# Reshaping a minibinder against the putative ribosomal N-acetyltransferase YdaF

Target, YdaF from Alphaproteobacteria: MFFPFRTLSTARCRIDPLRAEDAEELWAITDESVTAKVHFLPDPFTLSDARALIAGCSKHDCFLAVRDRRLGHLLGVIGAHRQAGRRIEIGYWFAATARGRGLATESLRAATGLIAQRFPTCRLVAECHPENGPSRALLERIGFASSGAAGKRPGRQLFSQAVSAMRIDVC

Starting binder, 81 residues: MTTIDIPNDNGEVIARLESDDPVMPDGFLRILARQIERLRELLRENGGEPQVAAFEFDGNRFLLIVERDDDDNVVAWLERR

Predicted complex (target, then binder):
Amino acid sequence: MFFPFRTLSTARCRIDPLRAEDAEELWAITDESVTAKVHFLPDPFTLSDARALIAGCSKHDCFLAVRDRRLGHLLGVIGAHRQAGRRIEIGYWFAATARGRGLATESLRAATGLIAQRFPTCRLVAECHPENGPSRALLERIGFASSGAAGKRPGRQLFSQAVSAMRIDVC
Amino acid sequence: MTTIDIPNDNGEVIARLESDDPVMPDGFLRILARQIERLRELLRENGGEPQVAAFEFDGNRFLLIVERDDDDNVVAWLERR
Repeated sequence: MFFPFRTLSTARCRIDPLRAEDAEELWAITDESVTAKVHFLPDPFTLSDARALIAGCSKHDCFLAVRDRRLGHLLGVIGAHRQAGRRIEIGYWFAATARGRGLATESLRAATGLIAQRFPTCRLVAECHPENGPSRALLERIGFASSGAAGKRPGRQLFSQAVSAMRIDVC
Repeated sequence: MTTIDIPNDNGEVIARLESDDPVMPDGFLRILARQIERLRELLRENGGEPQVAAFEFDGNRFLLIVERDDDDNVVAWLERR
């Protein structure tokens, strides 16, 4: 998925596409605590892998930088991955120093809101282990709910964005 | 659950919805009808690709999506944002 994405600002974050200049910071924040949880990331994650990830954006996969609004340094990454059945999978990881401060909640609310607006016929989905309480709590805070279905990955549950929508039959 | 008719400016019913809340303001229904007609034309002109509009009414934001369903019927989805 290629995102004609302009800068989105929140109280503490600036969100825009990852770019080549981000490679060293992306490498630095993507440590073992991240690669253990994000299935498509190589372990160990190298600078060459960071460059490949940034260069590999496609019509199906988009990676957004979450930056400190004032200082500009990379806080985290939000991924949007187009899937069959009009679904977009949301993934994310944050620098260890950016965790536990509400930055993930703040930035994910903004990004998923914009993605839902840009792709209104798609449902946003995410997966997490039921035992991953922090990730589940985060997903619920940003409006995702367990669908009751298993995720595609072993041991994970599928969450979808809860949207109140009214069906209208057009004559 | 109540069926609410959505008429255009000429009084023609161009859409229907089922709602647990049987009351919708006439001003809201007129905006909705105009957006549905506009998006239906765009849907046809763009090969059936889903069409989206945003609008405001009475301080609330709404998103309207018009598409074809699996049976090739035209449907709309109204979301409060």

The starting binder grips the target's C-terminal segment, Met166 to Cys171. Binder strands 2 and 5 form backbone hydrogen bonds along it, while binder Ile6, Leu17, Leu32 and Ile36 pack against target Ile168. Binder Asp69 adds a salt bridge to target Arg167.

All structures and binding outcomes here are computational estimates, and none has been measured. Each mutant is made from, and compared with, the template: the best binder up to that point.

## Isoleucine 14 to valine, alanine 15 to glycine, aspartate 20 to leucine, alanine 54 to serine

On binder strand 2, Ile14 shares a backbone hydrogen bond with target Cys171, and Ala15 grazes the same segment. Asp20 (loop) and Ala54 (strand 3) make no lasting contact. How does this mutant compare?

Prediction: It ranks better and becomes the template. The pose shifts, and Leu20 packs against target Arg118 with a backbone hydrogen bond. Val14 and Gly15 behave like their predecessors, and Ser54 stays unengaged. The new Arg118 contact may help, though no change is isolated.

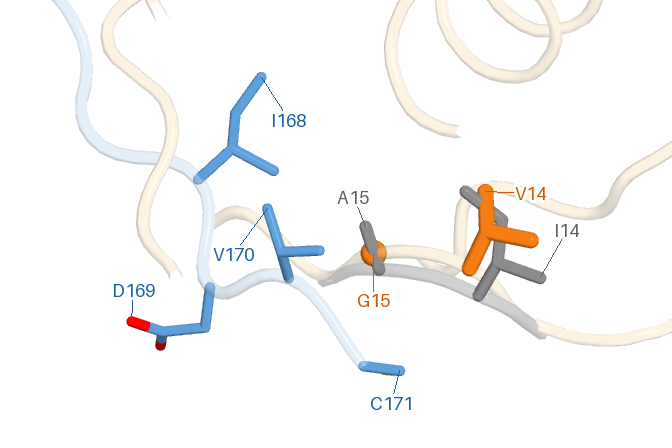
Binder alanine 15 to glycine and isoleucine 14 to valine beside target Ile168 to Cys171, with old side chains gray, new ones orange and target residues blue. Throughout, dashed lines are the polar contacts of just the one model drawn; the description keeps to bonds found in a majority of the models.

## Arginine 16 to methionine, leucine 20 to tryptophan, alanine 76 to valine, arginine 81 to glutamate

Binder Arg16 and Ala76 pair through their backbones with target Asp169 and Ile168. Leu20 rests on target Arg118, and Arg81 has a backbone hydrogen bond to target Arg123. What follows?

Prediction: The mutant ranks far worse, with no reliable pose. Extra bulk at 20 or 76 could crowd the interface, but there are no contacts to check this against.

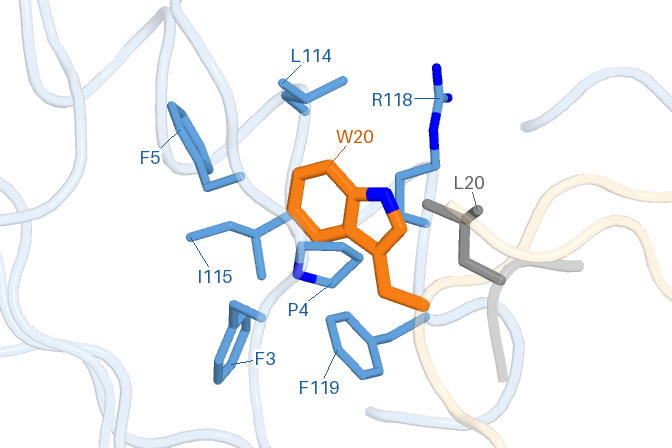
Binder leucine 20 to tryptophan near target Phe5, Leu114, Arg118 and Phe119.

## Leucine 17 to alanine, glutamate 79 to glutamine, arginine 81 to leucine

Binder Leu17 packs on target Met166 and Ile168, and Glu79, in strand 5, on target Ala165. The terminal Arg81 bonds to target Arg123. Where does this trio rank?

Prediction: Far better, and all three changes are carried forward. Ala17 keeps both partners, Gln79 hydrogen-bonds to the backbone of target Gly113, and Leu81 packs on target Arg109. In the shifted pose, binder Glu49 reaches target Thr7, Ser9 and Arg14, while binder Arg80 no longer sits near target Arg123. A broader interface with less repulsion probably explains the gain.

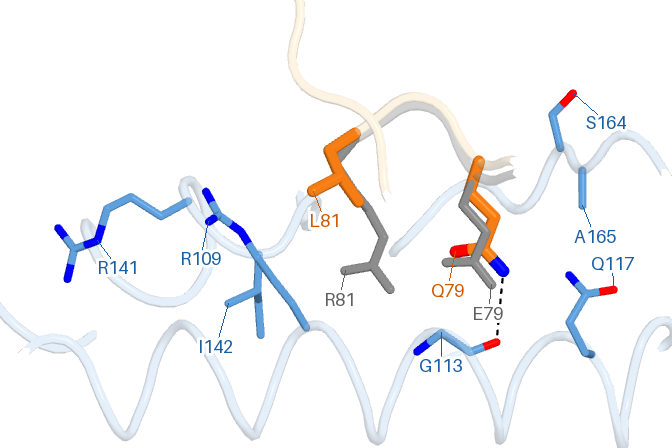
Binder glutamate 79 to glutamine and arginine 81 to leucine near target Arg109, Gly113 and Ala165.

## Serine 19 to phenylalanine, valine 74 to isoleucine, tryptophan 77 to tyrosine, glutamine 79 to alanine

Binder Ser19 brushes target Met166. Along binder strand 5, Val74 pairs with target Val170, Trp77 packs on target Gln117 and Arg167, and Gln79 bonds to target Gly113. What is the effect?

Prediction: This combination ranks far worse. Ala79 loses its hydrogen bond, yet Phe19 packs on Met166, Ile74 keeps its contacts, and Tyr77 gains a hydrogen bond to Gln117. The contacts do not explain so large a drop.

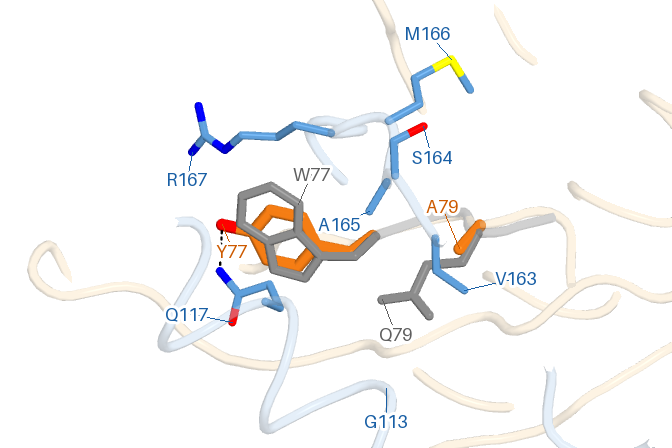
Binder tryptophan 77 to tyrosine and glutamine 79 to alanine near target Gly113, Gln117, Ala165 and Arg167.

## Proline 22 to glycine, arginine 61 to threonine, isoleucine 65 to glutamate

Binder Pro22 lies in a loop with no steady partner. On binder strand 4, Arg61 lies against the like-charged target Arg109, and Ile65 packs on target Gly113 and Leu114. Better or worse?

Prediction: Far worse. None of the new residues holds a contact, the pose moves, and binder Glu49 loses its partners. Glutamate at 65 is a likely cause, since a charge is poorly suited to that nonpolar helix surface.

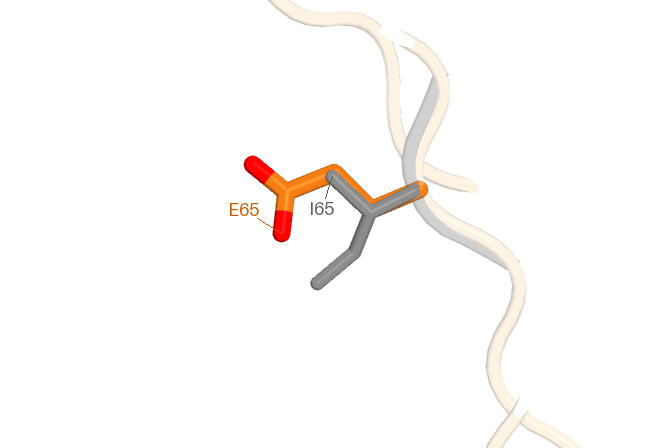
Binder isoleucine 65 to glutamate, with no target residue near enough to be drawn.

## Glycine 15 to alanine, leucine 63 to alanine, glutamine 79 to serine

Binder Gly15 skims the target's C-terminal segment, Leu63 on strand 4 packs against target Arg109, and Gln79 touches target Gly113 and Ala165. How do these changes fare?

Prediction: The mutant ranks far worse. Ala15 still only skims, Ser79 moves to target Val163, and Ala63 loses contact. Binder Glu49's salt bridge also disappears. Alanine at 63 may be too short to cover the nonpolar stem of Arg109.

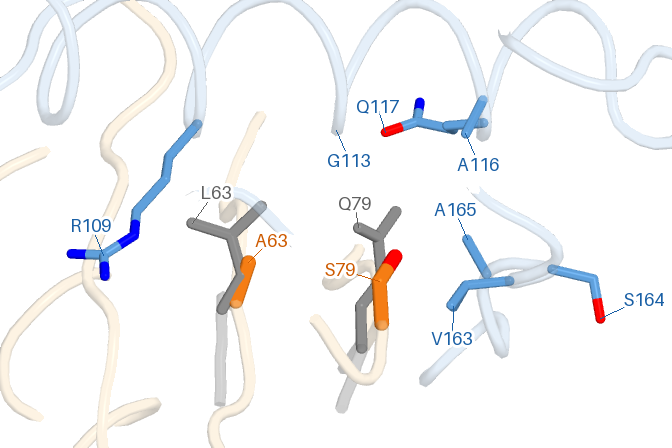
Binder glutamine 79 to serine and leucine 63 to alanine near target Arg109, Gly113 and Val163.

## Leucine 78 to asparagine

Binder Leu78, in strand 5, packs on target Met166 and pairs with its backbone. What does a polar side chain do here?

Prediction: The ranking is about the same, and the template keeps leucine. Asn78 preserves both interactions, suggesting that this position contributes mainly through its backbone.

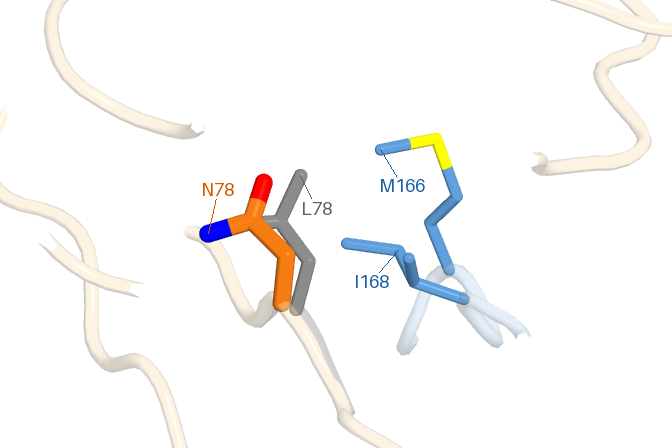
Binder leucine 78 to asparagine beside target Met166 and Ile168.

## Glutamate 49 to aspartate, proline 50 to alanine, glutamine 51 to isoleucine, leucine 63 to tyrosine

Binder loop residue Glu49 contacts target Thr7 and Ser9 and forms a salt bridge with target Arg14. Pro50 touches target Thr7, Ser9 and Leu114, Gln51 grazes target Leu8 and Ser9, and Leu63 lies on target Arg109. What happens?

Prediction: The result ranks far worse. Asp49 turns to target Arg6 and Thr7, Ala50 adds a backbone bond to Thr7, Ile51 packs on Ser9, and Tyr63 stays on Arg109. The salt bridges from binder positions 49 and 69 both vanish, which may outweigh the new contacts.

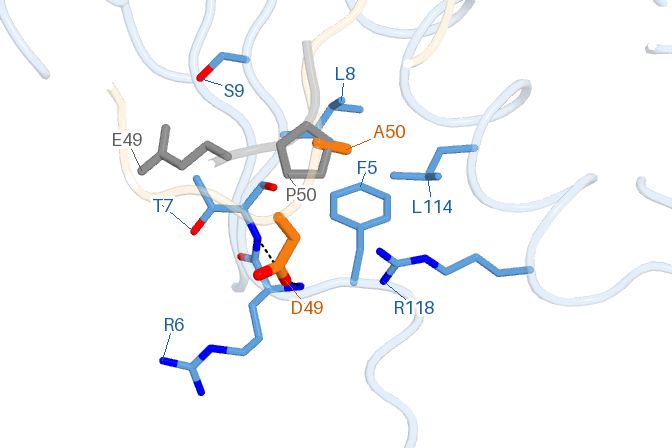
Binder glutamate 49 to aspartate and proline 50 to alanine near target Arg6, Thr7, Ser9 and Leu114.

## Serine 19 to alanine, arginine 40 to tryptophan, valine 52 to isoleucine, valine 75 to threonine

Binder Ser19 brushes target Met166, helical Arg40 bonds to the backbone of target Cys171, and Val75 packs on target Arg167. Val52, in strand 3, pairs with target Ser9 and packs on target Leu8 and Ala110. How does this set rank?

Prediction: It ranks far worse. Trp40 packs on target Val170 and Cys171, and Thr75 keeps Arg167, but the pose shifts and binder Ala19, Glu49 and Ile52 all disengage. Isoleucine may be too large for valine's niche, though the other changes could also move the binder.

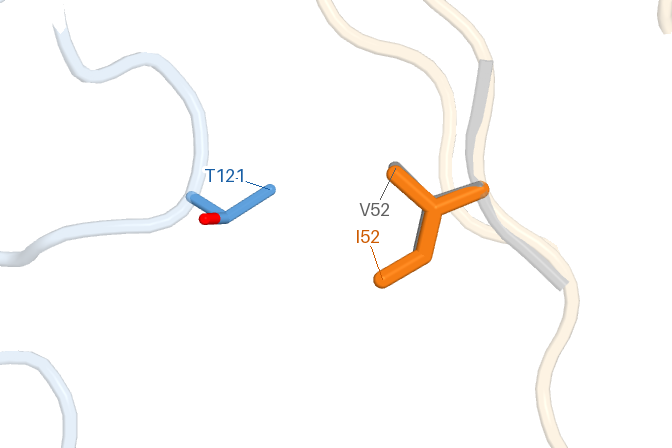
Binder valine 52 to isoleucine, shown with target Thr121.

## Arginine 61 to serine

Binder Arg61 packs against target Arg109, placing positive charges close together. What does serine do in its place?

Prediction: The mutant ranks better and is the new template. Ser61 hydrogen-bonds to Arg109, and binder Ser54 now does too. The gain probably comes from trading repulsion for hydrogen bonds. Threonine here made no such bond, but it came with other changes and a shifted pose.

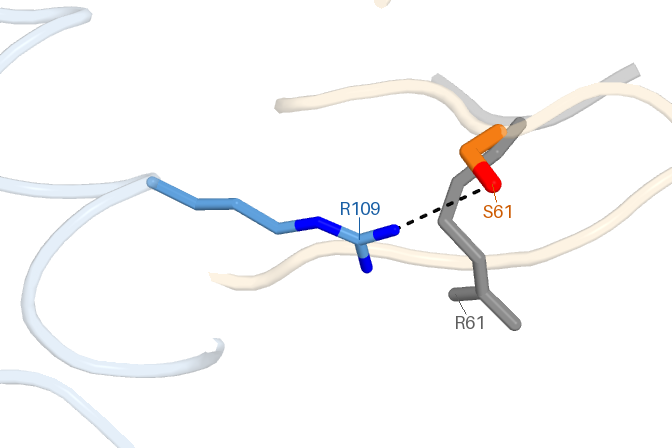
Binder arginine 61 to serine next to target Arg109.

## Leucine 42 to alanine, proline 50 to leucine, leucine 63 to tyrosine, alanine 76 to aspartate

Binder Leu42, in the helix, grazes target Arg69. Pro50 contacts target Ser9 and Leu114, Leu63 packs on target Arg109, and Ala76 pairs with target Ile168. What is the outcome?

Prediction: This mutant ranks far worse and yields no trustworthy pose. A charge beside nonpolar Ile168, a looser loop without proline, or extra bulk at 63 could each contribute.

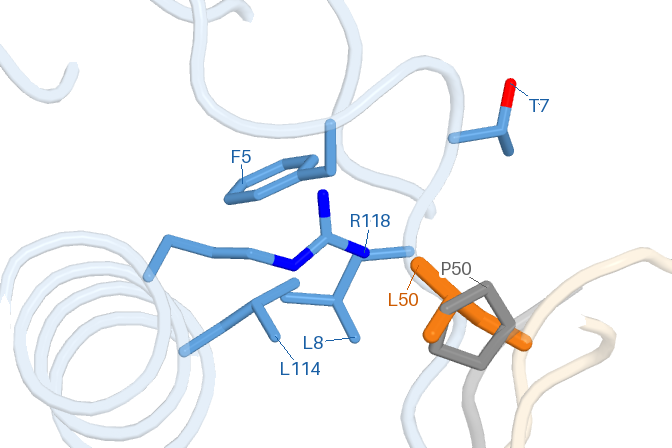
Binder proline 50 to leucine near target Thr7, Leu8 and Leu114.

## Isoleucine 65 to valine, alanine 76 to glutamine, leucine 81 to phenylalanine

Binder Ile65 covers target Gly113 and Leu114, Ala76 pairs with target Ile168, and Leu81 rests on target Arg109. How does the mutant compare?

Prediction: Its rank is far worse. Val65 loses contact, Phe81 moves to target Ile142 and Gly143, and Gln76 presses on target Ile168 and Val170. Binder Val14, Ala17 and Ile36 each lose a contact with that segment, so glutamine may be crowding its neighbors out.

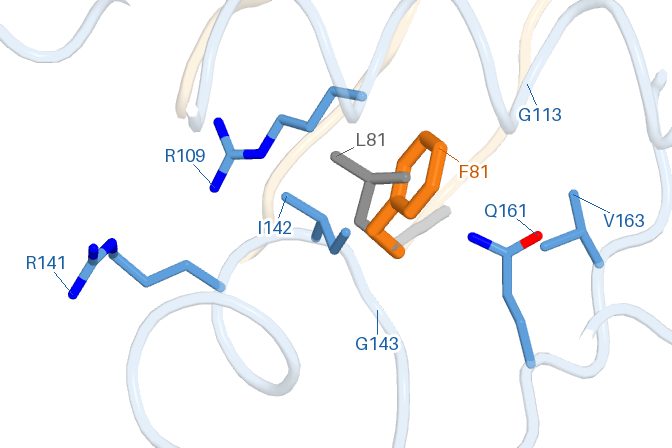
Binder leucine 81 to phenylalanine near target Arg109, Ile142 and Gly143.

## Glutamine 79 to serine

Binder Gln79 bonds to the backbone of target Gly113 and packs on target Val163 and Ala165. What happens when it alone is shortened?

Prediction: The rank barely moves, and glutamine stays. Ser79 only brushes target Val163 to Ala165, so the hydrogen bond appears dispensable. The earlier drops involving position 79 more likely arose from the accompanying changes.

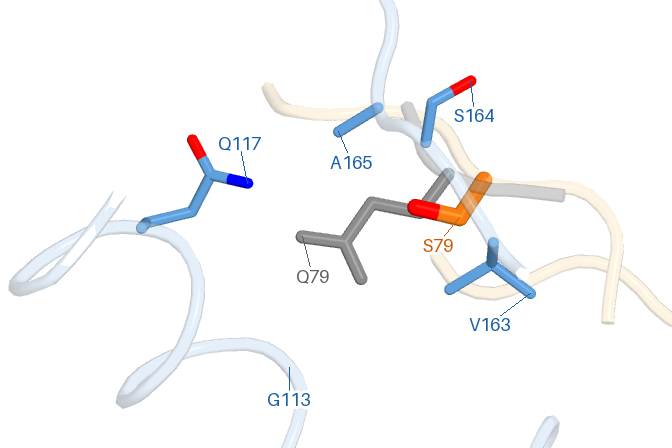
Binder glutamine 79 to serine near target Gly113, Val163 and Ala165.

## Valine 13 to isoleucine, leucine 32 to phenylalanine, glutamate 56 to tryptophan, leucine 63 to tyrosine

Binder Val13 grazes target Cys171, and helical Leu32 packs on target Ile168. Glu56 forms a salt bridge with target Arg109, which Leu63 also touches. How do larger side chains fare?

Prediction: They rank far worse, and the pose becomes uncertain. Tryptophan cannot form the salt bridge, and the aromatic rings may not fit, but the cause remains unresolved.

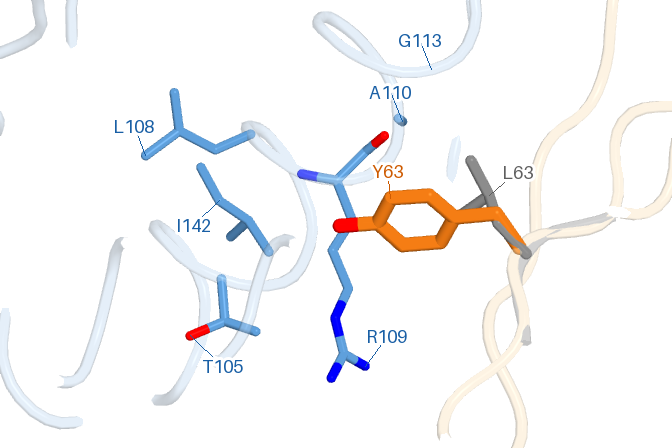
Binder leucine 63 to tyrosine near target Arg109, Ala110 and Gly113.

## Leucine 63 to arginine

Binder Leu63 packs on target Arg109. What does arginine do at this position?

Prediction: This single change ranks far worse, leaving no dependable pose. It probably replaces snug nonpolar packing with a long side chain that repels Arg109.

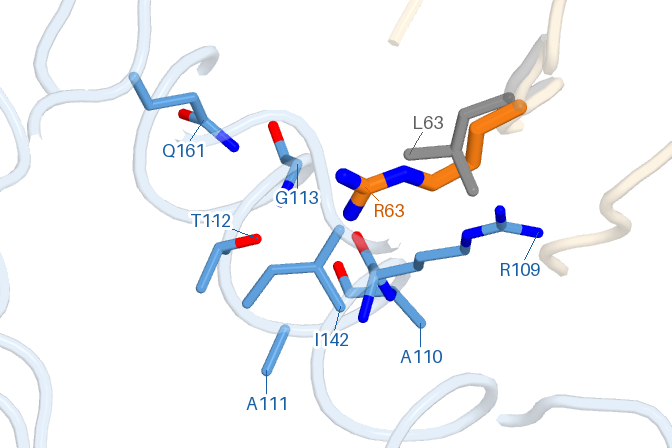
Binder leucine 63 to arginine near target Arg109, Ala110 and Gly113.

## What the predictions favor for YdaF

The best design is the template carrying arginine 61 to serine: MTTIDIPNDNGEVVGRAESLDPVMPDGFLRILARQIERLRELLRENGGEPQVASFEFDGNSFLLIVERDDDDNVVAWLQRL

It ranks far better than the start, with a confidently predicted interface. It also retains Val14, Gly15, Ala17, Leu20, Ser54, Gln79 and Leu81 from earlier changes.

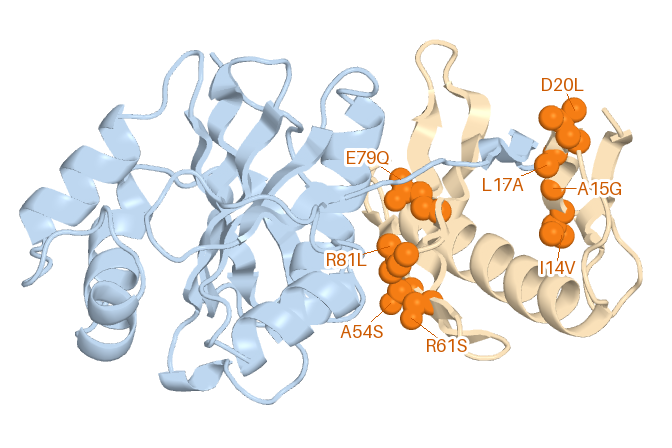
The final complex, with the target pale blue, the binder pale orange and the changed side chains as orange spheres.

The predictions favor backbone pairing on both sides of target Met166 to Cys171, through binder positions 14, 16, 74, 76 and 78. Nonpolar binder residues at 6, 17, 32 and 36 cover target Ile168. Alanine seems best kept at 76, although its replacements were never tried alone.

Around target Arg109, the favored binder residues are hydrogen-bonding serines at 54 and 61, glutamate at 56, and leucines at 63 and 81. Binder Ile65 covers target Gly113 and Leu114, while Glu49, Pro50 and Val52 hold the target's loop around Ser9. Binder Glu49, Glu67 and Asp69 pair with target Arg14, Arg118 and Arg167, respectively.

Binder positions 78 and 79 tolerate asparagine and serine, respectively. The clearest thing to avoid is positive charge beside target Arg109. Replacing binder Leu63 or Ile65, or loosening the hold on the Ser9 loop, also consistently accompanies worse predicted binding.